Minibinder variants against a bacterial MarR family regulator

The starting design was an 81-residue minibinder that laid its fourth helix across a mostly helical surface of a bacterial DNA-binding MarR family transcriptional regulator, with its first helix alongside.

Target sequence: MANKRAIPDIQINDAMLALDRQLCFAIYSAAHAFNRTYKPLLEPHGLTYPQYLVLLSLWQDDAKTVKALGEALHLDSGTLSPLLKRLEASGYIARTRDRADERQVLITLTGKGKEMKAAAGGILMEIGKASGCTVEELGALGAGLQALADNLRAGHSHSQDPDPADQPEGAPGK

Starting binder sequence: GEEEFLEELKKDVLEAFEGGKPTPDVLLARKEAREKLKGVKNLEEFKELLEEFMNKFEGDRDTFILADDIKDEIEKYEKNQ

Structure prediction before any mutation:
């Protein structure tokens, strides 16, 4: 925090900076652990975890442009291209030009892609078991992380968040 | 064969480097990465370079997603050899 506004009346100590107390490291670690847990569940279907995220998005709302899919997943089109190429080669999706706008590519589920949704229920159950959490605990955790991610992407509400430590309402740093 | 698989993986990385609205620092890093890709001769060298990219572009969601997908594809390829 060399160039932060100093946080008045707050003294950061070594324990507050410890790696195992850092939320960002916890999130990073959990994401990697989820990925490793998904891998054996997805392997029988020929899917990687990122490819599965694409399917999750399409199951929610099929027939998306590449742009819309990128916005839903927070990914650039260049990053999506190899994922989509492999999903198409595996028979899960089709890529076609939009008849209304031939400059746009539409991503749609094939029959195989739609049928894969049935297996996703079993995958969800196995992830839940591996997590050691109740459905309620997972729901609360997911909601909290989604709210956190939304705030971080917006970049605007953190000035109103309480700082950890010594103020009832908090004093955000810069 | 392995050579064809490696070339497809390189193509995937290069295509990702065409995306987004990169800052000048990112553009320089991508230029350096493109040059390193040219020297990669096998899957083991590619895996090492991919880890280097993940570290260099730490925190970039696109890099993480692409690297994760490619790592799993390599593992599947190697299991089937």
């Amino acid at each position: 925090m060399a160039n932060k506004r100093a946080i008045p009346d707050i003294q950061i100590n070594d324990a507050m900076l410890a790696l195992d107390r850092q939320l960002c490291f916890a999130i990073y670690s959990a994401a990697h652990a989820f990925n490793r847990t998904y891998k054996p569940l997805l392997e029988p279907h020929g899917l990687t975890y990122p490819q599965y995220l694409v399917l999750l998005s399409l199951w929610q709302d099929d027939a998306k442009t590449v742009k819309a899919l990128g916005e839903a997943l927070h990914l650039d089109s260049g990053t999506l291209s190899p994922l989509l190429k492999r999903l198409e080669a595996s028979g899960y999706i089709a890529r076609t030009r939009d008849r209304a706008d031939e400059r746009q590519v539409l991503i749609t589920l094939t029959g195989k892609g739609k049928e894969m949704k049935a297996a996703a229920g079993g995958i969800l159950m196995e992830i839940g078991k591996a997590s050691g959490c109740t459905v309620e605990e997972l729901g609360a955790l997911g909601a909290g992380l989604q709210a956190l991610a939304d705030n971080l992407r917006a970049g605007h509400s953190h000035s109103q968040d309480p700082d950890p430590a010594d103020q009832p309402e908090g004093a955000p740093g810069k | 064969g392995e050579e064809e698989f490696l070339e497809e993986l390189k193509k995937d990385v290069l295509e990702a480097f065409e995306g987004g609205k990169p800052t000048p620092d990112v553009l320089l890093a991508r230029k350096e990465a493109r040059e390193k890709l040219k020297g990669v001769k096998n899957l083991e060298e590619f895996k090492e370079l991919l880890e280097e990219f993940m570290n260099k572009f730490e925190g970039d969601r696109d890099t993480f997603i692409l690297a994760d997908d490619i790592k799993d594809e390599i593992e599947k390829y190697e299991k089937n050899q």

Binder helix 4 ran from the target's Leu73 to Asp76 loop, past Pro50, to Lys39 and Glu43, while acidic side chains on helix 1 paired with target Lys85 and Arg86. All structures and outcomes here were computed, and only experiments could confirm them. Each mutant was built on and compared with the reference, meaning the best design up to that point.

E73H replaced a binder glutamate that lay against target Thr48 and Arg86 and hydrogen-bonded to Gln51. The mutant was inferior by the score. It could not be placed reliably on the target, but an acid plausibly suited the neighborhood of Arg86 better than a histidine ring.

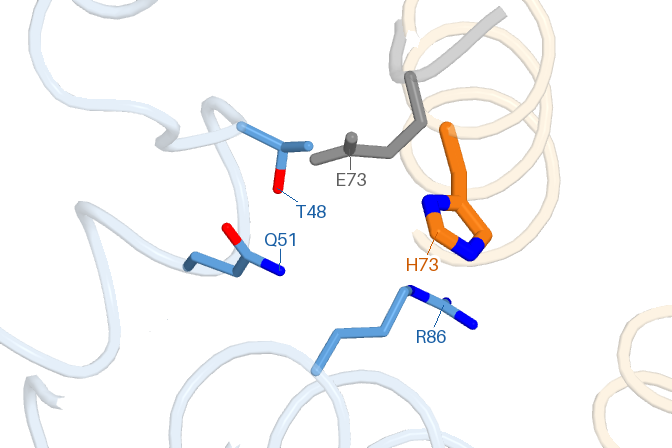
E73H beside target Thr48, Gln51 and Arg86, with the old side chain gray, the new one orange and target residues blue. The close-ups each come from a single predicted structure, whose polar contacts are dashed; the text counts only contacts that most of the models share.

D69E lengthened binder Asp69, which hydrogen-bonded to target Thr48 and Gln51, touched Pro50 and Leu83, and formed a salt bridge with Arg86. By the score it was inferior. No dependable pose emerged, though with the charge unchanged, the extra length was the likely problem.

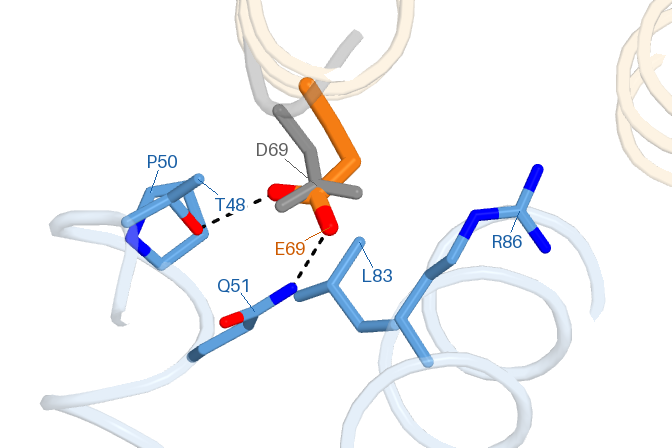
D69E among target Thr48, Pro50, Gln51, Leu83 and Arg86.

E15D/A16G altered binder helix 1, where Glu15 hydrogen-bonded to target Ser81 and Ala16 grazed target Gly78 and Thr79. The pair proved inferior by the score, and its placement was uncertain. Shorter reach or glycine's tendency to loosen helices could have been responsible.

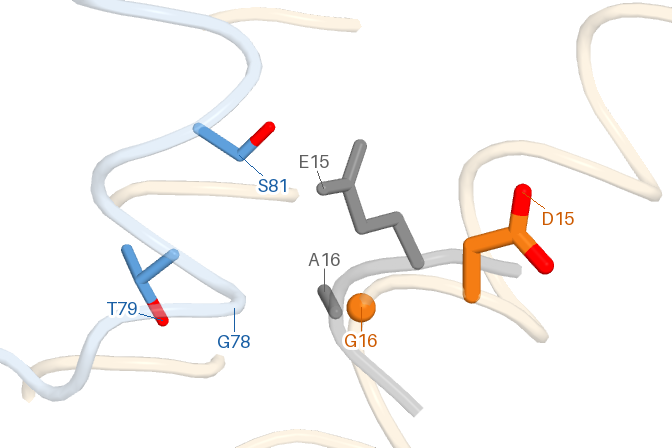
E15D/A16G near target Gly78, Thr79 and Ser81.

D62L removed a binder aspartate that nestled against target Leu75, Asp76 and Thr79, hydrogen-bonding to Thr79 and the Asp76 backbone despite the like charge. This mutant scored as inferior and gave no trustworthy pose. Leucine's inability to make those bonds probably outweighed any relief from repulsion.

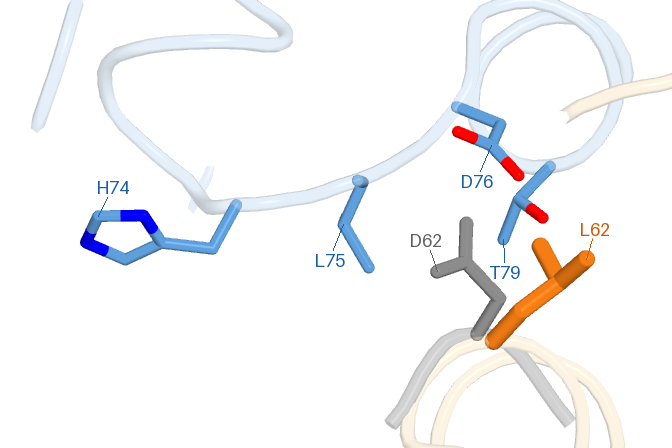
D62L, laid onto the earlier design's pose, with target His74, Leu75, Asp76 and Thr79.

D68I changed binder Asp68, which hydrogen-bonded to target Asn35 and rested on Pro50. It was superior by the score and became the reference. Isoleucine packed against both residues, suggesting that a nonpolar group suited the proline ring better than a charge. Binder Ile65 and Leu66 lost their packing on target Thr79 and Pro82, respectively.

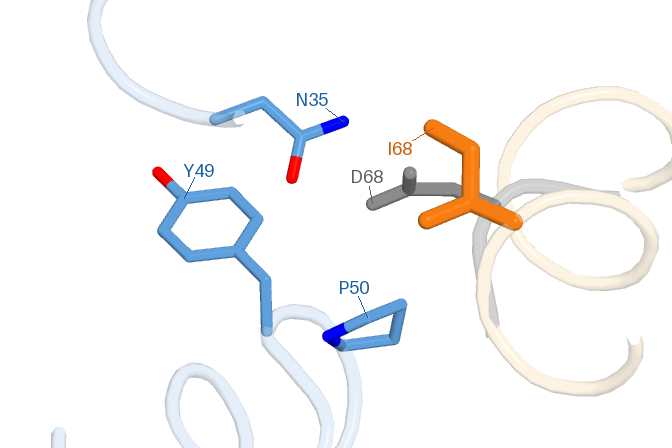
D68I with target Asn35, Tyr49 and Pro50.

D62N swapped the binder acid beside target Asp76 and Thr79 for its amide. The result was superior by the score and was carried forward. Asparagine preserved the packing and hydrogen bonds, while binder Ala16 met target Gly78 and binder Ile65 regained target Thr79. Read alongside D62L, this suggested that the site favored hydrogen bonding without negative charge.

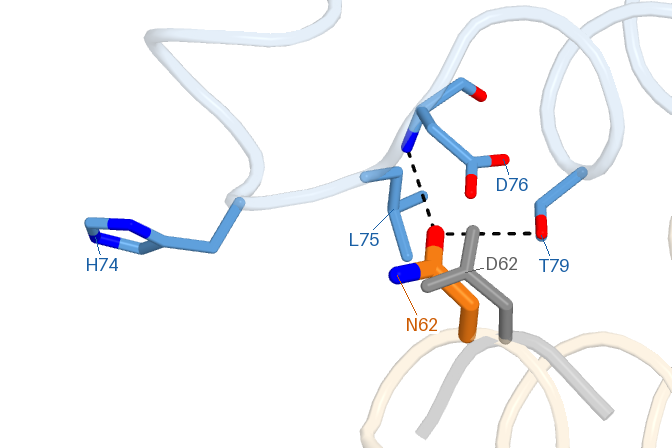
D62N with target His74, Leu75, Asp76 and Thr79.

F64Y added a hydroxyl to binder Phe64, which leaned on target His32. The score was essentially unchanged, and the reference stood. Tyrosine held no lasting target contact, so the ring contact probably mattered little.

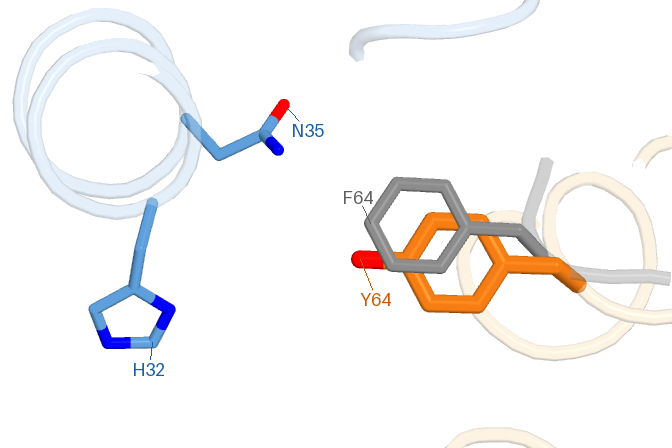
F64Y near target His32 and Asn35.

G20M gave a side chain to a binder loop glycine whose backbone hydrogen-bonded to target Asp76. Superior by the score, it became the reference. Methionine packed on Asp76, as did binder Lys21, whose backbone now bonded to that residue, and binder Gly19 made a backbone-to-backbone bond with target Gly78. This closer fit apparently outweighed contacts lost by binder Glu8, Asp12 and Ala16.

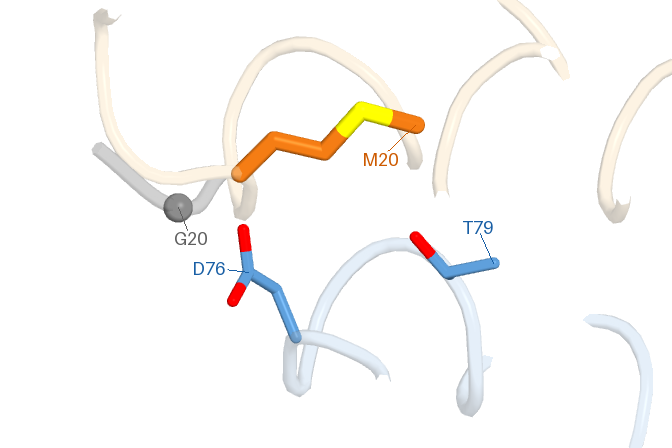
G20M beside target Asp76 and Thr79.

L66I moved the branch point of binder Leu66, which only brushed target Thr79 and Pro82. The mutant was far inferior by the score. Isoleucine packed on Pro82, and binder Asp12, Glu15 and Asp69 gained contacts, but the new contacts of binder Gly19 and Lys21 vanished. Branching next to the backbone may have shifted helix 1 and its loop.

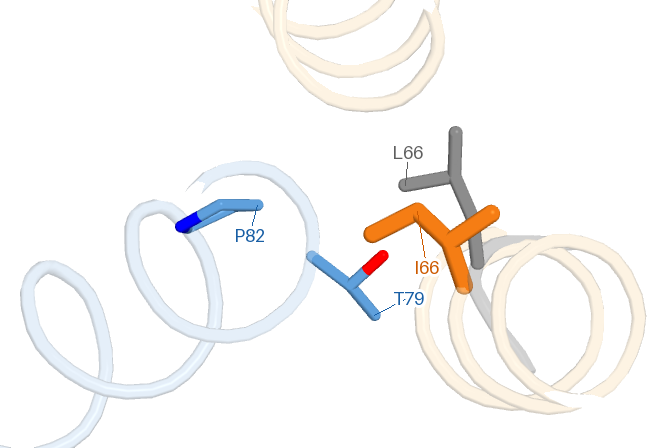
L66I with target Thr79 and Pro82.

I68M/K76I changed binder Ile68, then resting on target Pro50, and binder Lys76, which touched target Gly46 and hydrogen-bonded to its backbone. Together they were superior by the score, and both were kept. Methionine reached target Asn35 as well as Pro50, isoleucine stayed against Gly46, and binder Asp12 gained packing on target Lys85. Better nonpolar fit was a plausible cause, though neither substitution was tested alone.

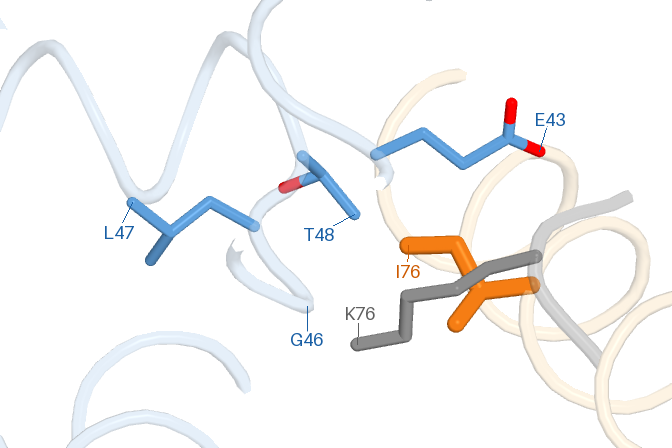
K76I with target Glu43, Gly46, Leu47 and Thr48.

L66A trimmed binder Leu66, still only marginally in contact with target Thr79 and Pro82. By the score, this was inferior by a wide margin. Alanine scarcely reached Thr79, and helix 1 traded contacts: binder Glu8 lost its salt bridge to target Lys85, binder Asp12 took over from Ala16 on target Pro82, and binder Glu15 bonded to target Ser81. Both substitutions at position 66 thus suggested that leucine helped to position helix 1.

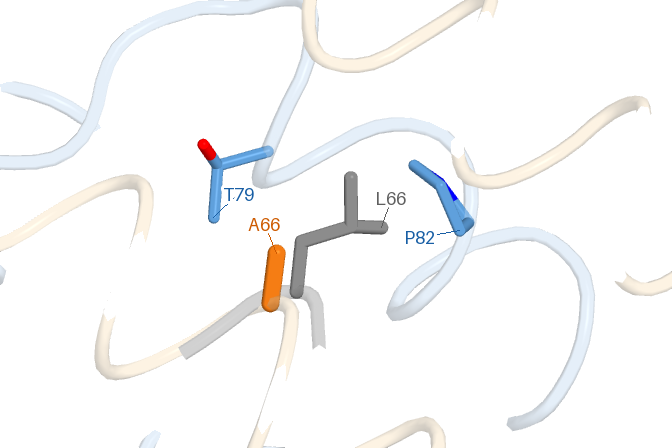
L66A with target Thr79 and Pro82.

E8T/I76V replaced binder Glu8, salt-bridged to target Lys85, and shortened binder Ile76 over target Gly46. The combination was inferior by the score. Threonine hardly reached Lys85 or Arg86, while valine still touched Gly46. Binder Met68 and Glu73 also lost packing on target Asn35 and Thr48, respectively. The missing charge pair may have mattered, but its effect was not isolated.

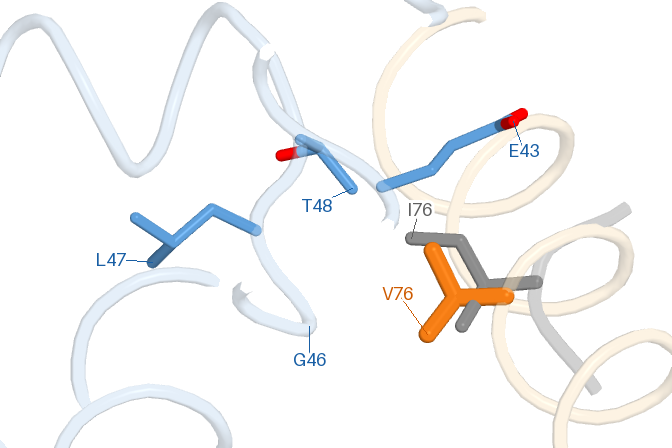
I76V with target Glu43, Gly46, Leu47 and Thr48.

D69E/I76Y enlarged binder Asp69, bonded to target Thr48 and Gln51, and binder Ile76, on target Gly46. It came out far inferior by the score. Glutamate kept those hydrogen bonds and tyrosine stayed on Gly46, but binder Glu73 lost Thr48 and Gln51, and binder Ala16 left target Pro82. Crowding by the longer acid would fit the earlier D69E result, although tyrosine may have contributed.

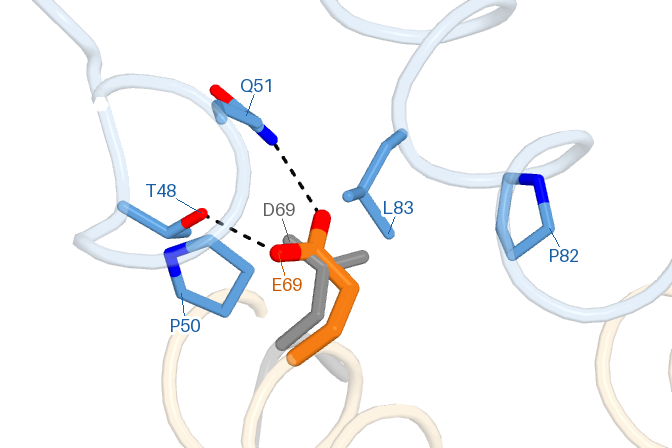
D69E among target Thr48, Pro50, Gln51, Pro82 and Leu83.

R61Y replaced binder Arg61, which lay on target His74 and Leu75 and hydrogen-bonded to the backbone of Leu73 and His74. It scored about level with the reference and was not adopted. Tyrosine retained only the packing, suggesting that the bonds were dispensable.

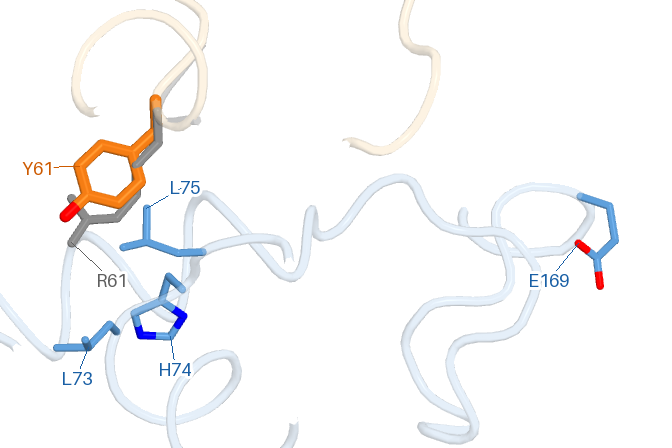
R61Y with target Leu73, His74, Leu75 and Glu169.

E73Q neutralized binder Glu73, which touched target Thr48, bonded to Gln51 and by now formed a salt bridge with Arg86. The score barely moved, so glutamate stayed. Glutamine packed against Arg86 and hydrogen-bonded to it. Given the histidine result, a flexible polar side chain seemed more important than the charge itself.

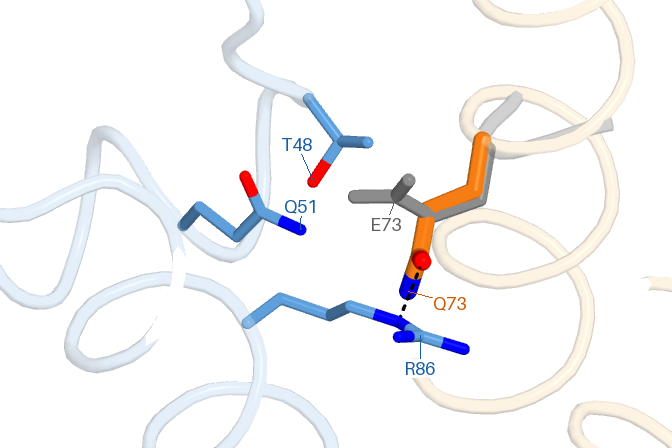
E73Q with target Thr48, Gln51 and Arg86.

G59H altered a binder loop glycine that had no persistent target contact. The mutant was comparable by the score and was set aside. Histidine found no regular partner either, which probably explained the tie.

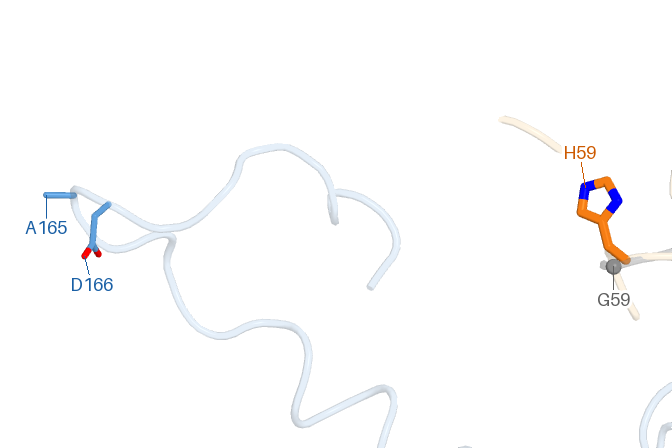
G59H with target Ala165 and Asp166.

R61L put an aliphatic side chain in place of binder Arg61, along target Leu73, His74 and Leu75. Neither superior nor inferior by the score, it left the reference in place. Leucine kept the packing on His74 and Leu75, while binder Met68 slipped off target Asn35. As with tyrosine, covering the loop appeared to be enough.

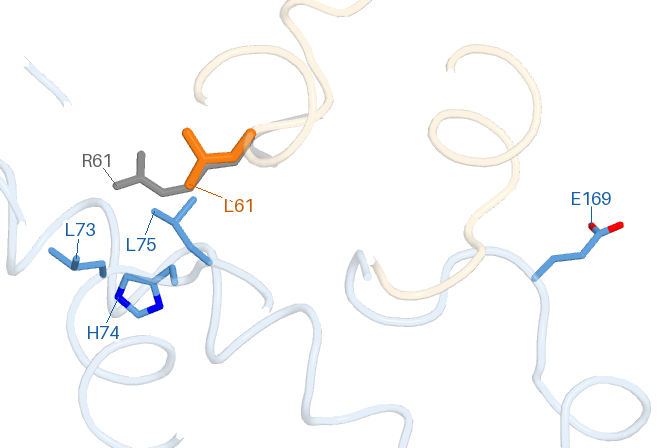
R61L with target Leu73, His74, Leu75 and Glu169.

K79V removed the binder lysine that lay against target Glu43 in a salt bridge. The score was much the same, and lysine was retained. Valine had no stable target contact, so this charge pair at the end of the helix probably added little.

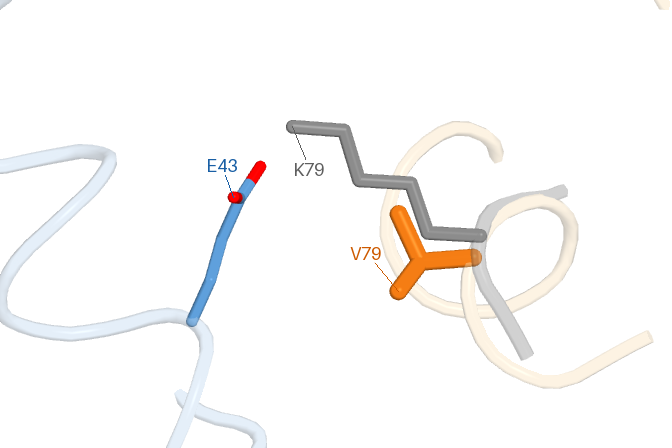
K79V with target Glu43.

The best design overall was G20M/D62N/D68M/K76I. It was far superior to the start by the score, and its interface was predicted with confidence.

Final binder sequence: GEEEFLEELKKDVLEAFEGMKPTPDVLLARKEAREKLKGVKNLEEFKELLEEFMNKFEGDRNTFILAMDIKDEIEIYEKNQ

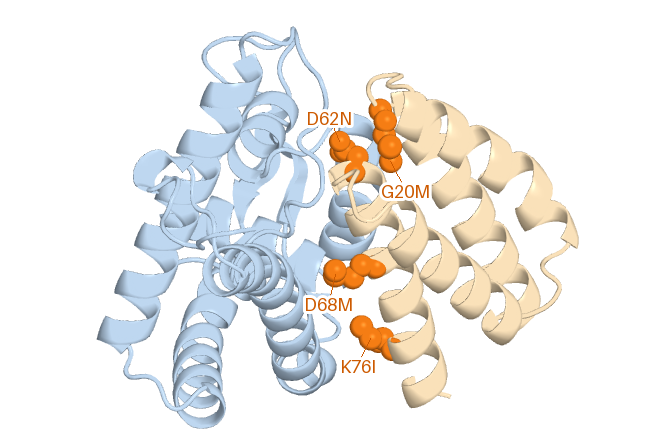
The final complex, with the target pale blue, the binder pale orange and side chains that differ from the start as orange spheres.

The predictions favored an interface carried by binder helix 4, with a short acid at position 69 for target Thr48 and Gln51, and glutamate or glutamine at 73 for target Arg86. They preferred a neutral hydrogen-bonding side chain at binder position 62 beside target Asp76, and a nonpolar one at 68 over target Pro50. Methionine at binder position 20 extended the contact with target Asp76. Binder Ile76 and Glu8 had support only from paired substitutions, while binder Ile65, and Asp72 and Glu75 opposite target Lys39, made contacts but were never varied.

Binder positions 59, 61, 64 and 79 tolerated the substitutions tried. The predictions argued against lengthening binder Asp69, placing leucine at 62 or histidine at 73, and shortening residues 15 and 16 together. They strongly favored keeping binder Leu66 over isoleucine or alanine, however little of the target it touched.